Interviewer: The target is an IrrE N-terminal-like domain-containing protein from Bacteroidales: MASKKKPAIHLFANEQFPRRLWIVKDAPYSWVKERFKGINGNEITEYTKDEAKAVTYPEIQYLQSKEYGILIVILDNQMSVADCAHEAGHFVLSLYQAIGEDVSVNHQETFCYLLGYATDCLNQVIKNRYRPMFDGSQEL

The starting design is a 70-residue minibinder: GKVTIRINFRRNSGRYVPVTLVVPRDATPYQVNFWAFGFAYRNGFSISEVDRLFREAKEWLRENGIKLRR

In silico complex, binder last:
């Protein structure tokens, strides 16, 4: 499953929001660490395929563009919809943290819509269905 | 295409500010919400204001005959 295809970075951009979403699959840690670093210049924490379905780096820089954002590395291409929703939760919480807001049950629509957006982005990458003209996604 | 949404948005403070959102004509509601979130982030809106801006953007689209993709 891994290594049958060259790893790629899938960018899901929002021209209004300065933090990018990158999703990567089929990539070993060595490939990822050559392309991304922590926002303070530190090497990203190493991950292993054995114990997680995905890893989220909420504060990361893409070295080629110097842009900041959130990176999700998919380690198990058999992630279920439930797994995608779980990881999307980390993304939305990272967005809220970045803007200094708390999640509120009294203003829940944005949280729910962002969760659905990220779940769909993850599912697109897992299914190889990302479409730049459709949702602004790009393969880098 | 793209669609330019223009709203004279009333902040929680009561002040009106112009909001311009440029979204794909075939955007989903999820994309429209994220664009509203991005605008709000850049301009210091609260989450309650994002929810309301999103609602107003959807109303604007409906009033202008634009159907969002499901």
């Amino acid at each position: 499953m891994a290594s049958k295809k060259k790893p790629a970075i899938h960018l899901f951009a929002n021209e209004q929001f300065p933090r990018r979403l990158w999703i990567v699959k089929d990539a070993p840690y060595s490939w990822v660490k050559e392309r991304f670093k922590g926002i303070n210049g530190n090497e990203i924490t190493e991950y292993t395929k054995d114990e997680a379905k995905a890893v989220t780096y909420p504060e990361i820089q893409y070295l080629q563009s110097k842009e900041y954002g959130i990176l999700i590395v998919i380690l198990d291409n058999q992630m279920s919809v439930a797994d995608c929703a779980h990881e999307a939760g980390h993304f939305v919480l990272s967005l809220y943290q970045a803007i200094g807001e708390d999640v509120s049950v009294n203003h829940q629509e944005t949280f729910c819509y962002l969760l659905g957006y990220a779940t769909d982005c993850l599912n697109q990458v897992i299914k190889n269905r990302y479409r730049p003209m459709f949702d602004g996604s790009q393969e880098l | 295409g793209k669609v330019t949404i223009r709203i004279n948005f009333r902040r929680n403070s009561g002040r009106y500010v112009p909001v311009t959102l440029v979204v794909p004509r075939d955007a989903t509601p999820y994309q429209v919400n994220f664009w509203a979130f991005g605008f709000a982030y850049r301009n210091g809106f609260s989450i309650s204001e994002v929810d309301r801006l999103f609602r107003e953007a959807k109303e604007w689209l409906r009033e202008n005959g634009i159907k969002l993709r499901r």

Where do they meet?

Designer: Two binder helices face a helical patch of the target, including Tyr96, Thr110, Tyr113, Leu114 and Tyr117, bordered by loop residues such as Gln16, Phe17, Glu101 and His107. Every structure and effect here is computed by prediction, not measured. Each mutant is compared with its parent, the best binder so far.

Interviewer: Binder Trp35 rests on target Asn14 and Gln16, and Ile47 on target Tyr96 and Glu101. Does Trp35 to Leu with Ile47 to His reduce affinity?

Designer: Yes, predicted affinity decreases, and no reliable pose emerges. One mutation shrinks a side chain and the other adds polarity, but their effects can't be separated.

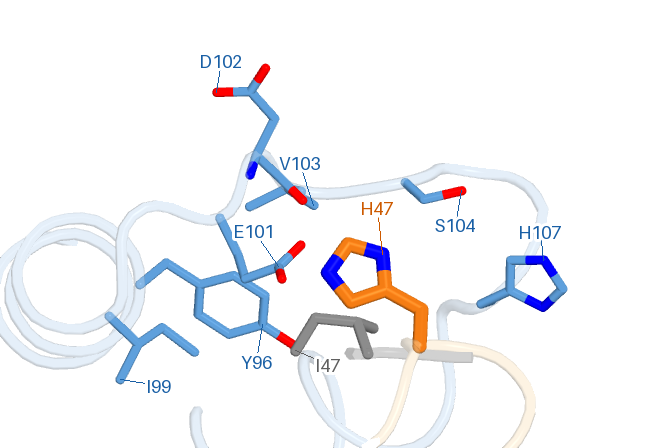
Ile47 to His near target Tyr96 and Glu101, with the old side chain gray, the new one orange and target residues blue. Here and below, any dashes link polar atoms that lie close in one sampled model; the discussion ignores those that don't recur across predictions.

Interviewer: Phe34 contacts target Asn14, Phe17, Leu95, Leu114 and Tyr117; Arg69 has no steady partner. Which way does Phe34 to Asn with Arg69 to Lys push binding?

Designer: Nowhere much, in the prediction. Asn34 keeps only target Phe17, while binder Phe37 picks up target Pro18. The contacts don't explain why losing the ring costs so little.

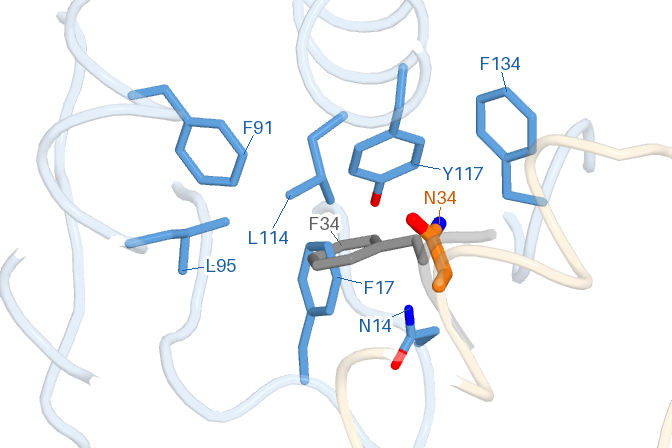
Phe34 to Asn among target Phe17, Leu114 and Tyr117.

Interviewer: Gly38 grazes target Gln16 and Phe17. Suppose we introduce Gly38 to Phe?

Designer: Binding would probably weaken, and the modelled pose becomes uncertain. This parent may not accommodate a ring there.

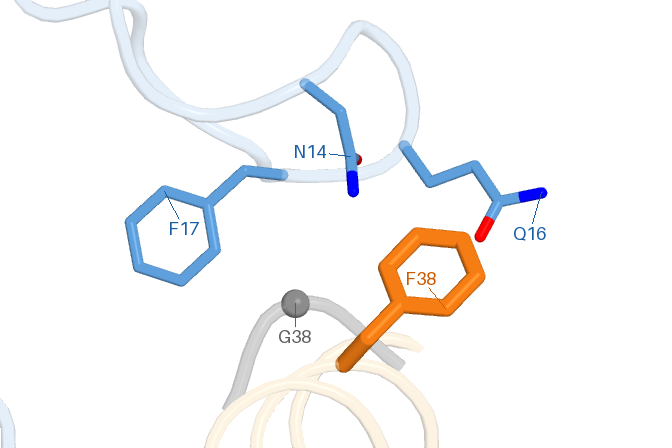
Gly38 to Phe beside target Asn14, Gln16 and Phe17.

Interviewer: Tyr30 lies against target Tyr113, Gly116 and Tyr117, Gln31 brushes target Tyr117, Phe134 and Asp135, and Phe54 meets target Tyr113. Is the binder improved by Tyr30 to Phe, Gln31 to Ser and Phe54 to Met?

Designer: It appears not; predicted binding worsens, with no dependable pose. Two neighbours of target Tyr113 change at once, which may unsettle the packing there.

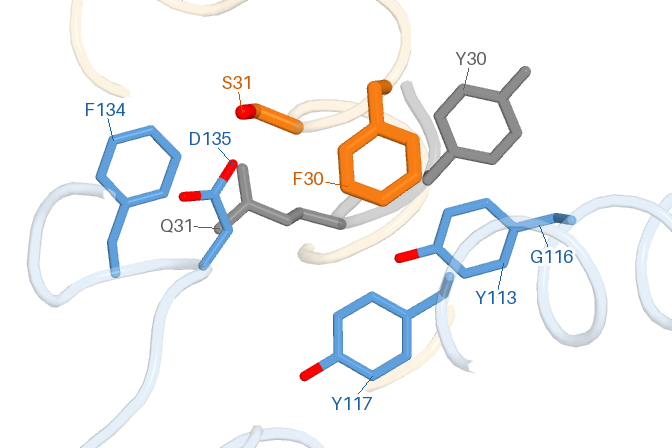
Tyr30 to Phe and Gln31 to Ser near target Tyr113, Tyr117 and Phe134.

Interviewer: Tyr41 covers target Phe17, Pro18 and Ile99. Does Tyr41 to Ile reduce affinity?

Designer: No, computed affinity seems steady. Ile41 keeps Pro18 and Ile99, and binder Gln31 gains a hydrogen bond to target Asp135. A smaller hydrophobic group may suffice, but the parent stays.

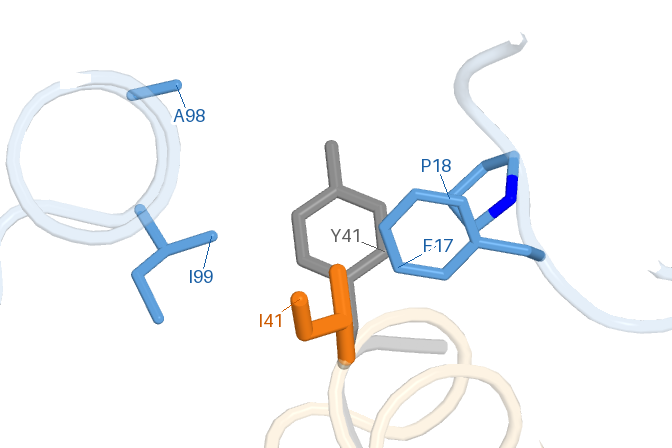
Tyr41 to Ile near target Phe17, Pro18 and Ile99.

Interviewer: Asn33 hydrogen-bonds to target Thr110 and touches Tyr113. In which direction does Asn33 to Phe push binding?

Designer: Upward, by prediction, making this the new parent. The ring sits against target Thr110, Tyr113 and Leu114, and binder Tyr30 reaches target Phe134. Covering this largely nonpolar surface seems worth more than the hydrogen bond.

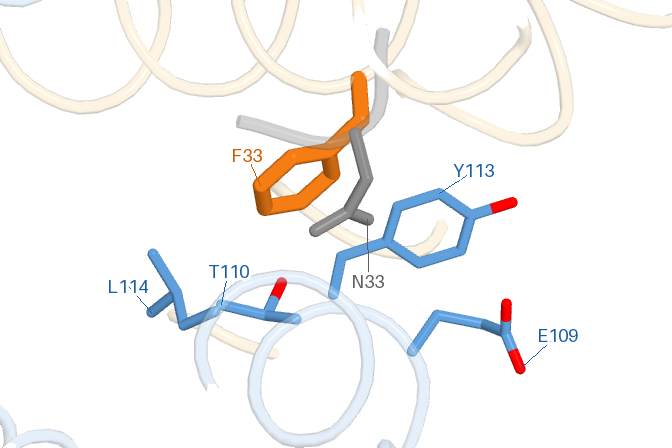
Asn33 to Phe against target Thr110, Tyr113 and Leu114.

Interviewer: Gln31 now just skims target Met133. What would Gln31 to Val do?

Designer: Probably very little to predicted binding. Valine only brushes target Met133 and Phe134, perhaps too lightly to matter, and isn't kept.

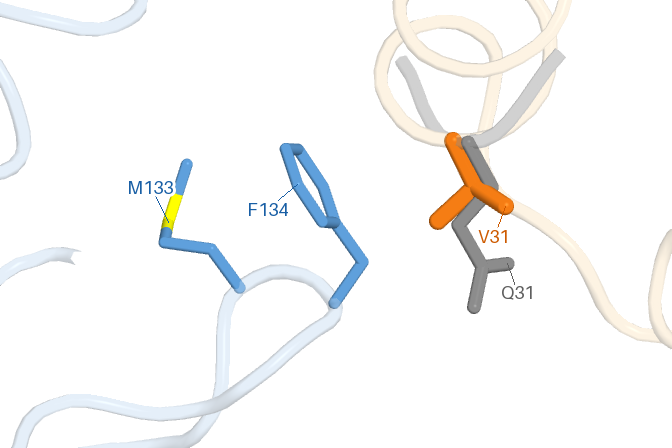
Gln31 to Val beside target Met133 and Phe134.

Interviewer: Is the binder improved by Phe33 to Asp, at that spot on target Thr110, Tyr113 and Leu114?

Designer: It appears not; modelled binding worsens. Aspartate keeps only Tyr113. A short, charged side chain probably suits this patch poorly, especially near target Glu109.

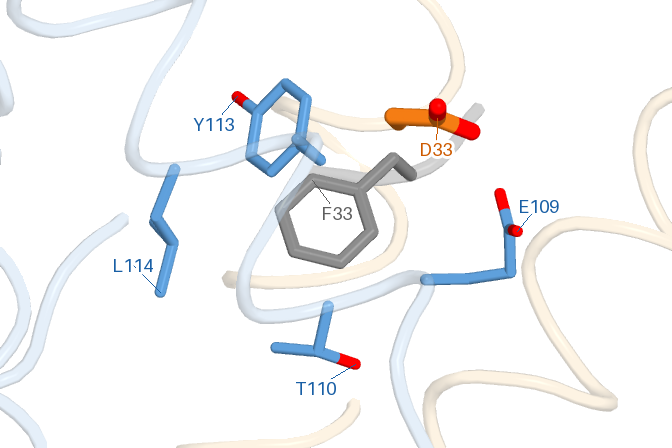
Phe33 to Asp near target Glu109, Thr110, Tyr113 and Leu114.

Interviewer: Tyr30 contacts target Tyr113, Tyr117 and Phe134, among others; Phe37 meets target Phe17, Thr110 and Leu114; Ser48 touches target His107. Do Tyr30 to Pro, Phe37 to Met and Ser48 to Lys reduce affinity?

Designer: Yes, predicted affinity falls sharply, and the binder has no convincing placement. Two interface rings disappear and proline may disturb the helix, though no single cause is isolated.

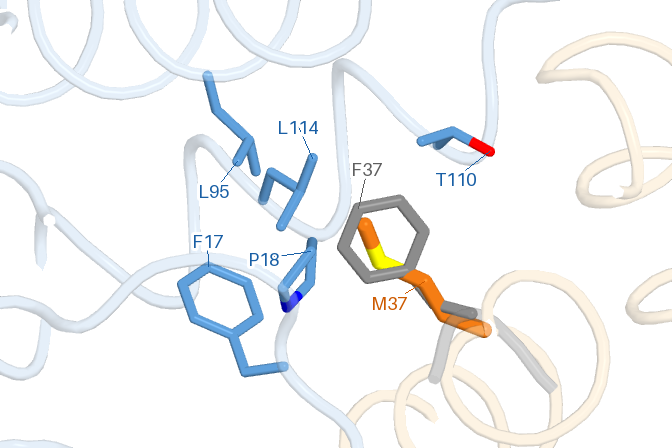
Phe37 to Met among target Phe17, Thr110 and Leu114.

Interviewer: Asn8 has no steady target contact, Trp35 touches target Gln16, and Ser48 touches target His107. Where do Asn8 to Asp, Trp35 to Glu and Ser48 to Ala take binding?

Designer: It stays about put in the model, so the parent remains. Glu35 hydrogen-bonds to Gln16 and Ala48 still meets His107. Both positions seem tolerant here.

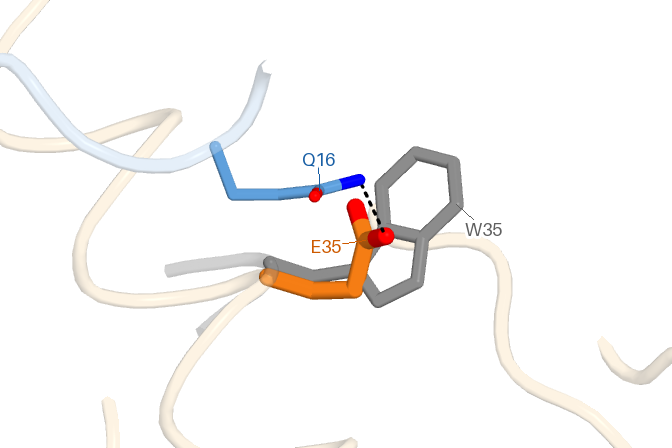
Trp35 to Glu beside target Gln16.

Interviewer: Binder Val17 has no steady partner. Ile47 nestles against target Tyr96, Glu101 and Thr110, with a backbone hydrogen bond to Glu101. Suppose we make Val17 to Ile and Ile47 to Leu?

Designer: Binding is expected to weaken. Leucine keeps the packing partners but loses that bond, and binder Tyr41 loses one to target Arg19. Branching close to the backbone may fit better at 47, though the other mutation could contribute.

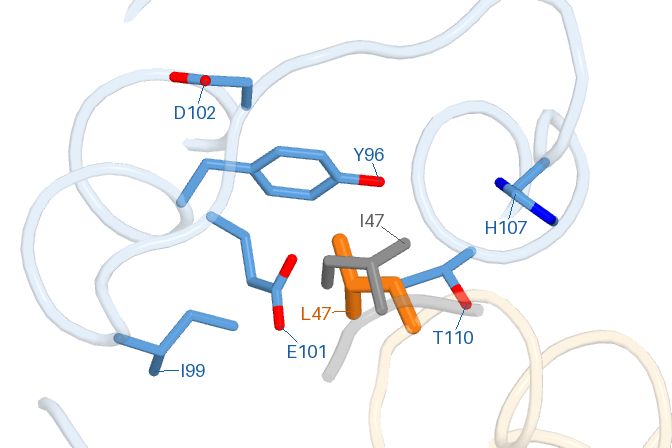
Ile47 to Leu among target Tyr96, Glu101 and Thr110.

Interviewer: Gly38 is only just in reach of target Gln16, and Ile47 has those same partners. Is the binder improved by Gly38 to Phe with Ile47 to Val?

Designer: It appears so in the prediction, and this becomes the parent. Phe38 lies against target Gln16, Phe17 and Phe134, while Val47 preserves isoleucine's contacts, backbone bond included. Phe38 alone was unfavorable in the starting design, so its value seems to depend on context, perhaps binder Phe33 or Val47.

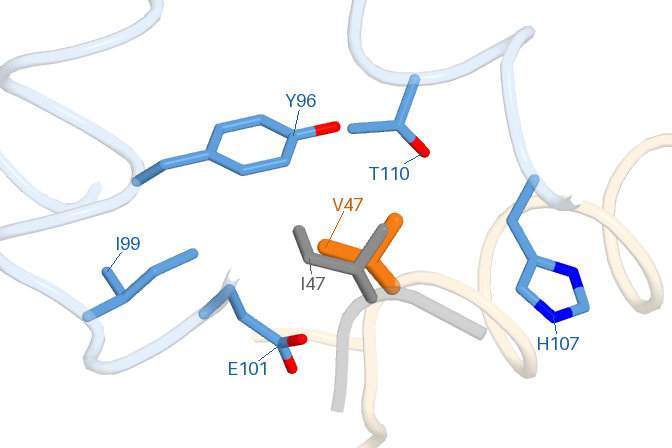
Ile47 to Val among target Tyr96, Glu101 and Thr110.

Interviewer: Binder Val19 makes no steady contact, Phe38 has those three partners, and Val50 grazes target Thr110. Do Val19 to Ala, Phe38 to Gly and Val50 to Leu reduce affinity?

Designer: Yes, computed affinity decreases. Leu50 gains packing on Thr110, but Gly38 merely brushes target Gln16. Losing the ring is a plausible cause, though three things change.

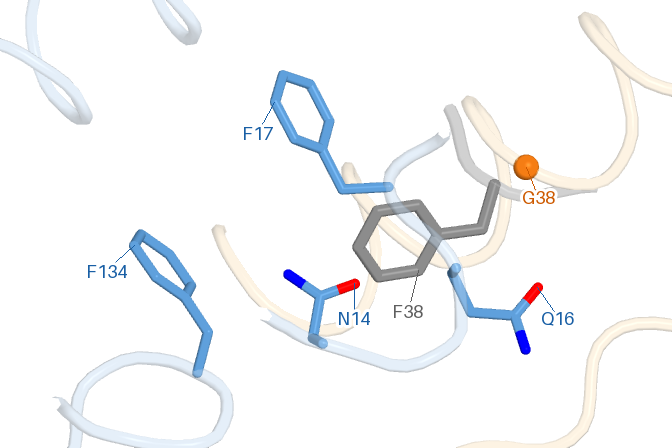
Phe38 to Gly near target Gln16, Phe17 and Phe134.

Interviewer: Phe37 sits on target Pro18, Thr110 and Leu114, and Val47 on target Tyr96, Glu101 and Thr110. Which way does Phe37 to Leu with Val47 to Thr push binding?

Designer: Steeply downward, the model suggests. Thr47 keeps its contacts and adds a hydrogen bond to Glu101, but Leu37 hardly reaches Thr110 and Leu114. I suspect the lost packing at 37, although polarity at 47 could also cost something.

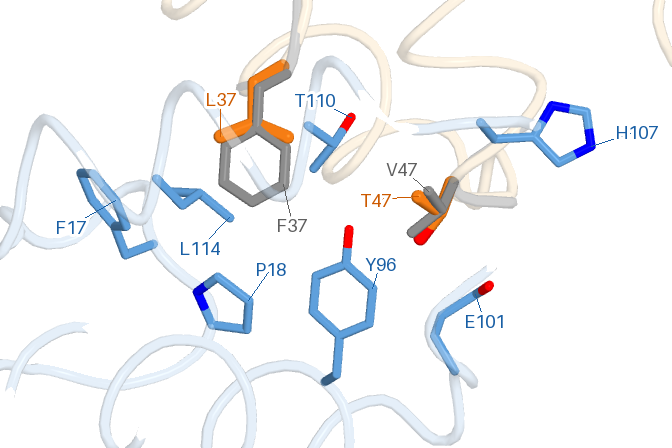
Val47 to Thr and Phe37 to Leu near target Tyr96, Glu101, Thr110 and Leu114.

Interviewer: Gln31 and Arg52 have no steady partners, and Ser46 skims target Glu101. Suppose we introduce Gln31 to Val, Ser46 to Phe and Arg52 to Glu?

Designer: Predicted binding improves, giving a new parent. Val31 brushes target Phe134, Phe46 still only skims Glu101, and Glu52 stays clear. Elsewhere, binder Phe34 gains target Tyr113 and Trp35 gains Phe134. The benefit may be indirect; Val31 alone did little in an earlier parent.

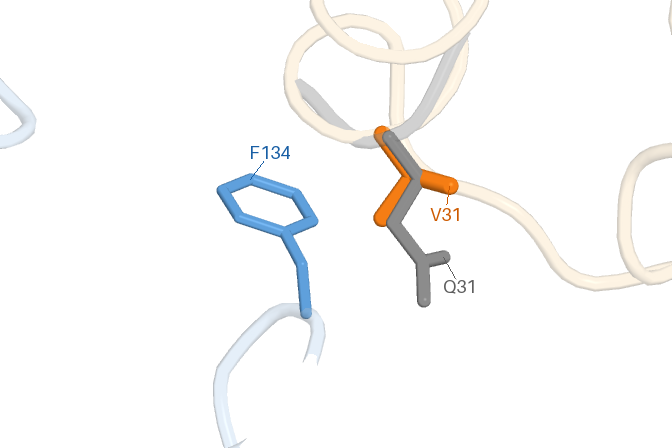
Gln31 to Val beside target Phe134.

Interviewer: Asn8 remains off the interface, Trp35 touches target Phe134, and Phe38 contacts target Gln16, Phe17 and Phe134. Is the binder improved by Asn8 to Asp, Trp35 to Glu and Phe38 to Gly?

Designer: It appears not; modelled binding is much worse. The binder takes a different pose, with Glu35 over by target His107 and Thr110. The first two mutations were tolerated earlier, which points toward losing Phe38, or losing both rings at Phe134 together.

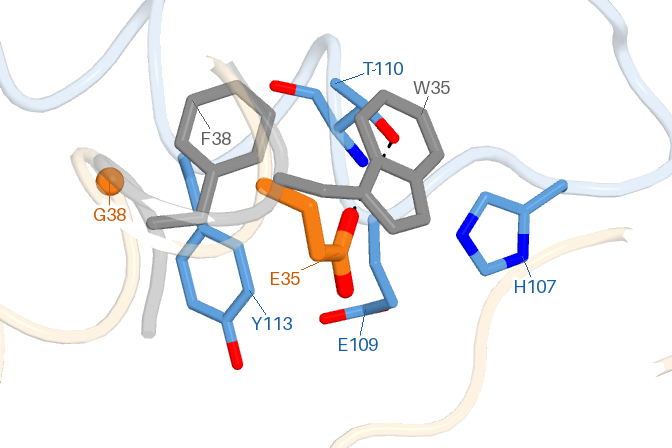
Trp35 to Glu and Phe38 to Gly near target His107, Thr110 and Tyr113, with the parent laid onto the mutant's pose.

Interviewer: Phe54 leans on target Glu109 and Tyr113. Does Phe54 to Arg reduce affinity?

Designer: Yes, predicted affinity drops greatly. Arginine keeps both partners and forms a salt bridge with Glu109, but the pose shifts. Binder Tyr30 and Trp35 lose target Phe134, and Phe34 loses Tyr113. The ring probably helps seat the binder in a way the charge pair can't.

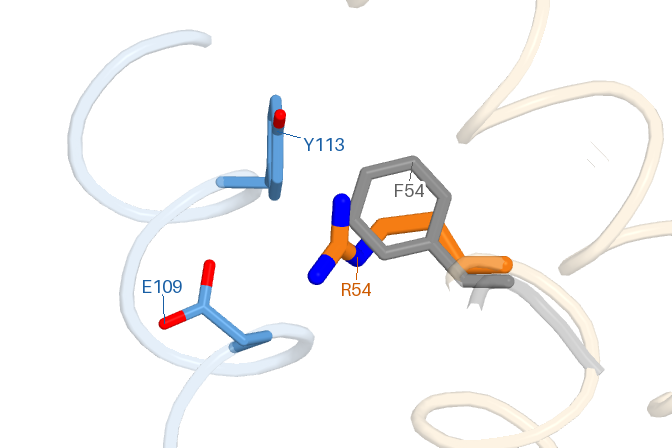
Phe54 to Arg beside target Glu109 and Tyr113.

Interviewer: Tyr41 covers target Pro18 and Ile99, and Val47 adjoins target Tyr96, Glu101 and Thr110. Asp51 hydrogen-bonds to the target backbone at Gln108, Glu109 and Thr110, and to Thr110's side chain. Where do Tyr41 to Met, Val47 to Tyr and Asp51 to Leu push binding?

Designer: Far downward in the prediction, leaving no trustworthy pose. Leucine can't make those hydrogen bonds, and tyrosine may crowd position 47, but the blame can't be divided.

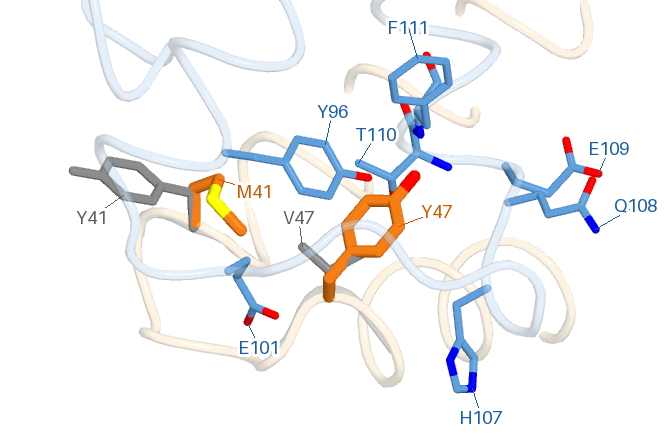
Val47 to Tyr and Tyr41 to Met, with the mutant laid onto the parent's pose and target Tyr96, Glu101 and Thr110 drawn.

Interviewer: Suppose Phe38 to Arg and Asp51 to Ala were introduced, at the ring on target Gln16, Phe17 and Phe134 and at that hydrogen-bonding aspartate?

Designer: Binding would probably weaken greatly, and the model finds no secure pose. Aspartate seems to cap the start of a target helix, which alanine can't do, and arginine brings charge between aromatic rings. Either could matter.

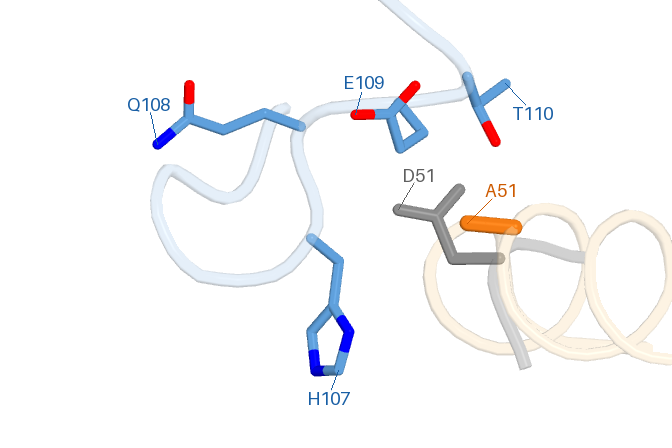
Asp51 to Ala near target His107, Gln108, Glu109 and Thr110.

Interviewer: Which design comes out best?

Designer: The one carrying Gln31 to Val, Asn33 to Phe, Gly38 to Phe, Ser46 to Phe, Ile47 to Val and Arg52 to Glu. It is predicted to bind far better than the start, with a confident interface: GKVTIRINFRRNSGRYVPVTLVVPRDATPYVVFFWAFFFAYRNGFFVSEVDELFREAKEWLRENGIKLRR

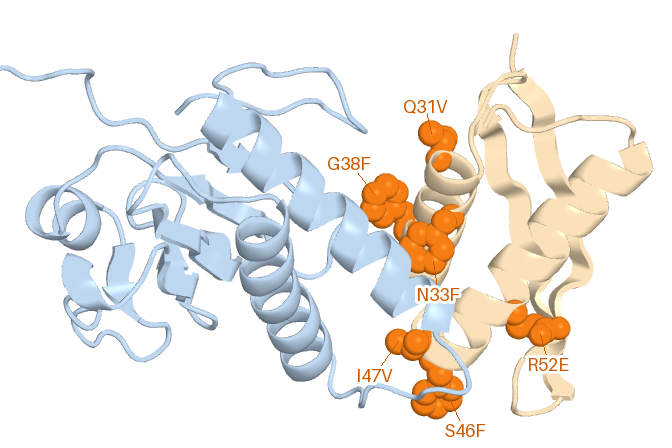
The final complex, with the target pale blue, the binder pale orange and side chains that differ from the start as orange spheres.

Interviewer: So what does this target want from a binder?

Designer: The predictions favor a broad aromatic face. Single mutations support binder Phe33, on target Thr110 and Tyr113, and Phe54, on target Glu109 and Tyr113. Combined mutants suggest keeping Tyr30 by target Tyr113 and Tyr117, Phe37 by Leu114, and, in the right context, Phe38 by Phe17 and Phe134. They also favor a compact, branched hydrophobic residue at 47, next to target Tyr96, and Asp51 bonding to the target backbone. Binder positions 34, 35, 41 and 48 look more forgiving, at least in earlier parents.

The predictions argue against charge at 33 or 54, and, less certainly, against shrinking 37 or enlarging 47. A new hydrogen bond or salt bridge is not expected to make up for lost aromatic packing on this surface.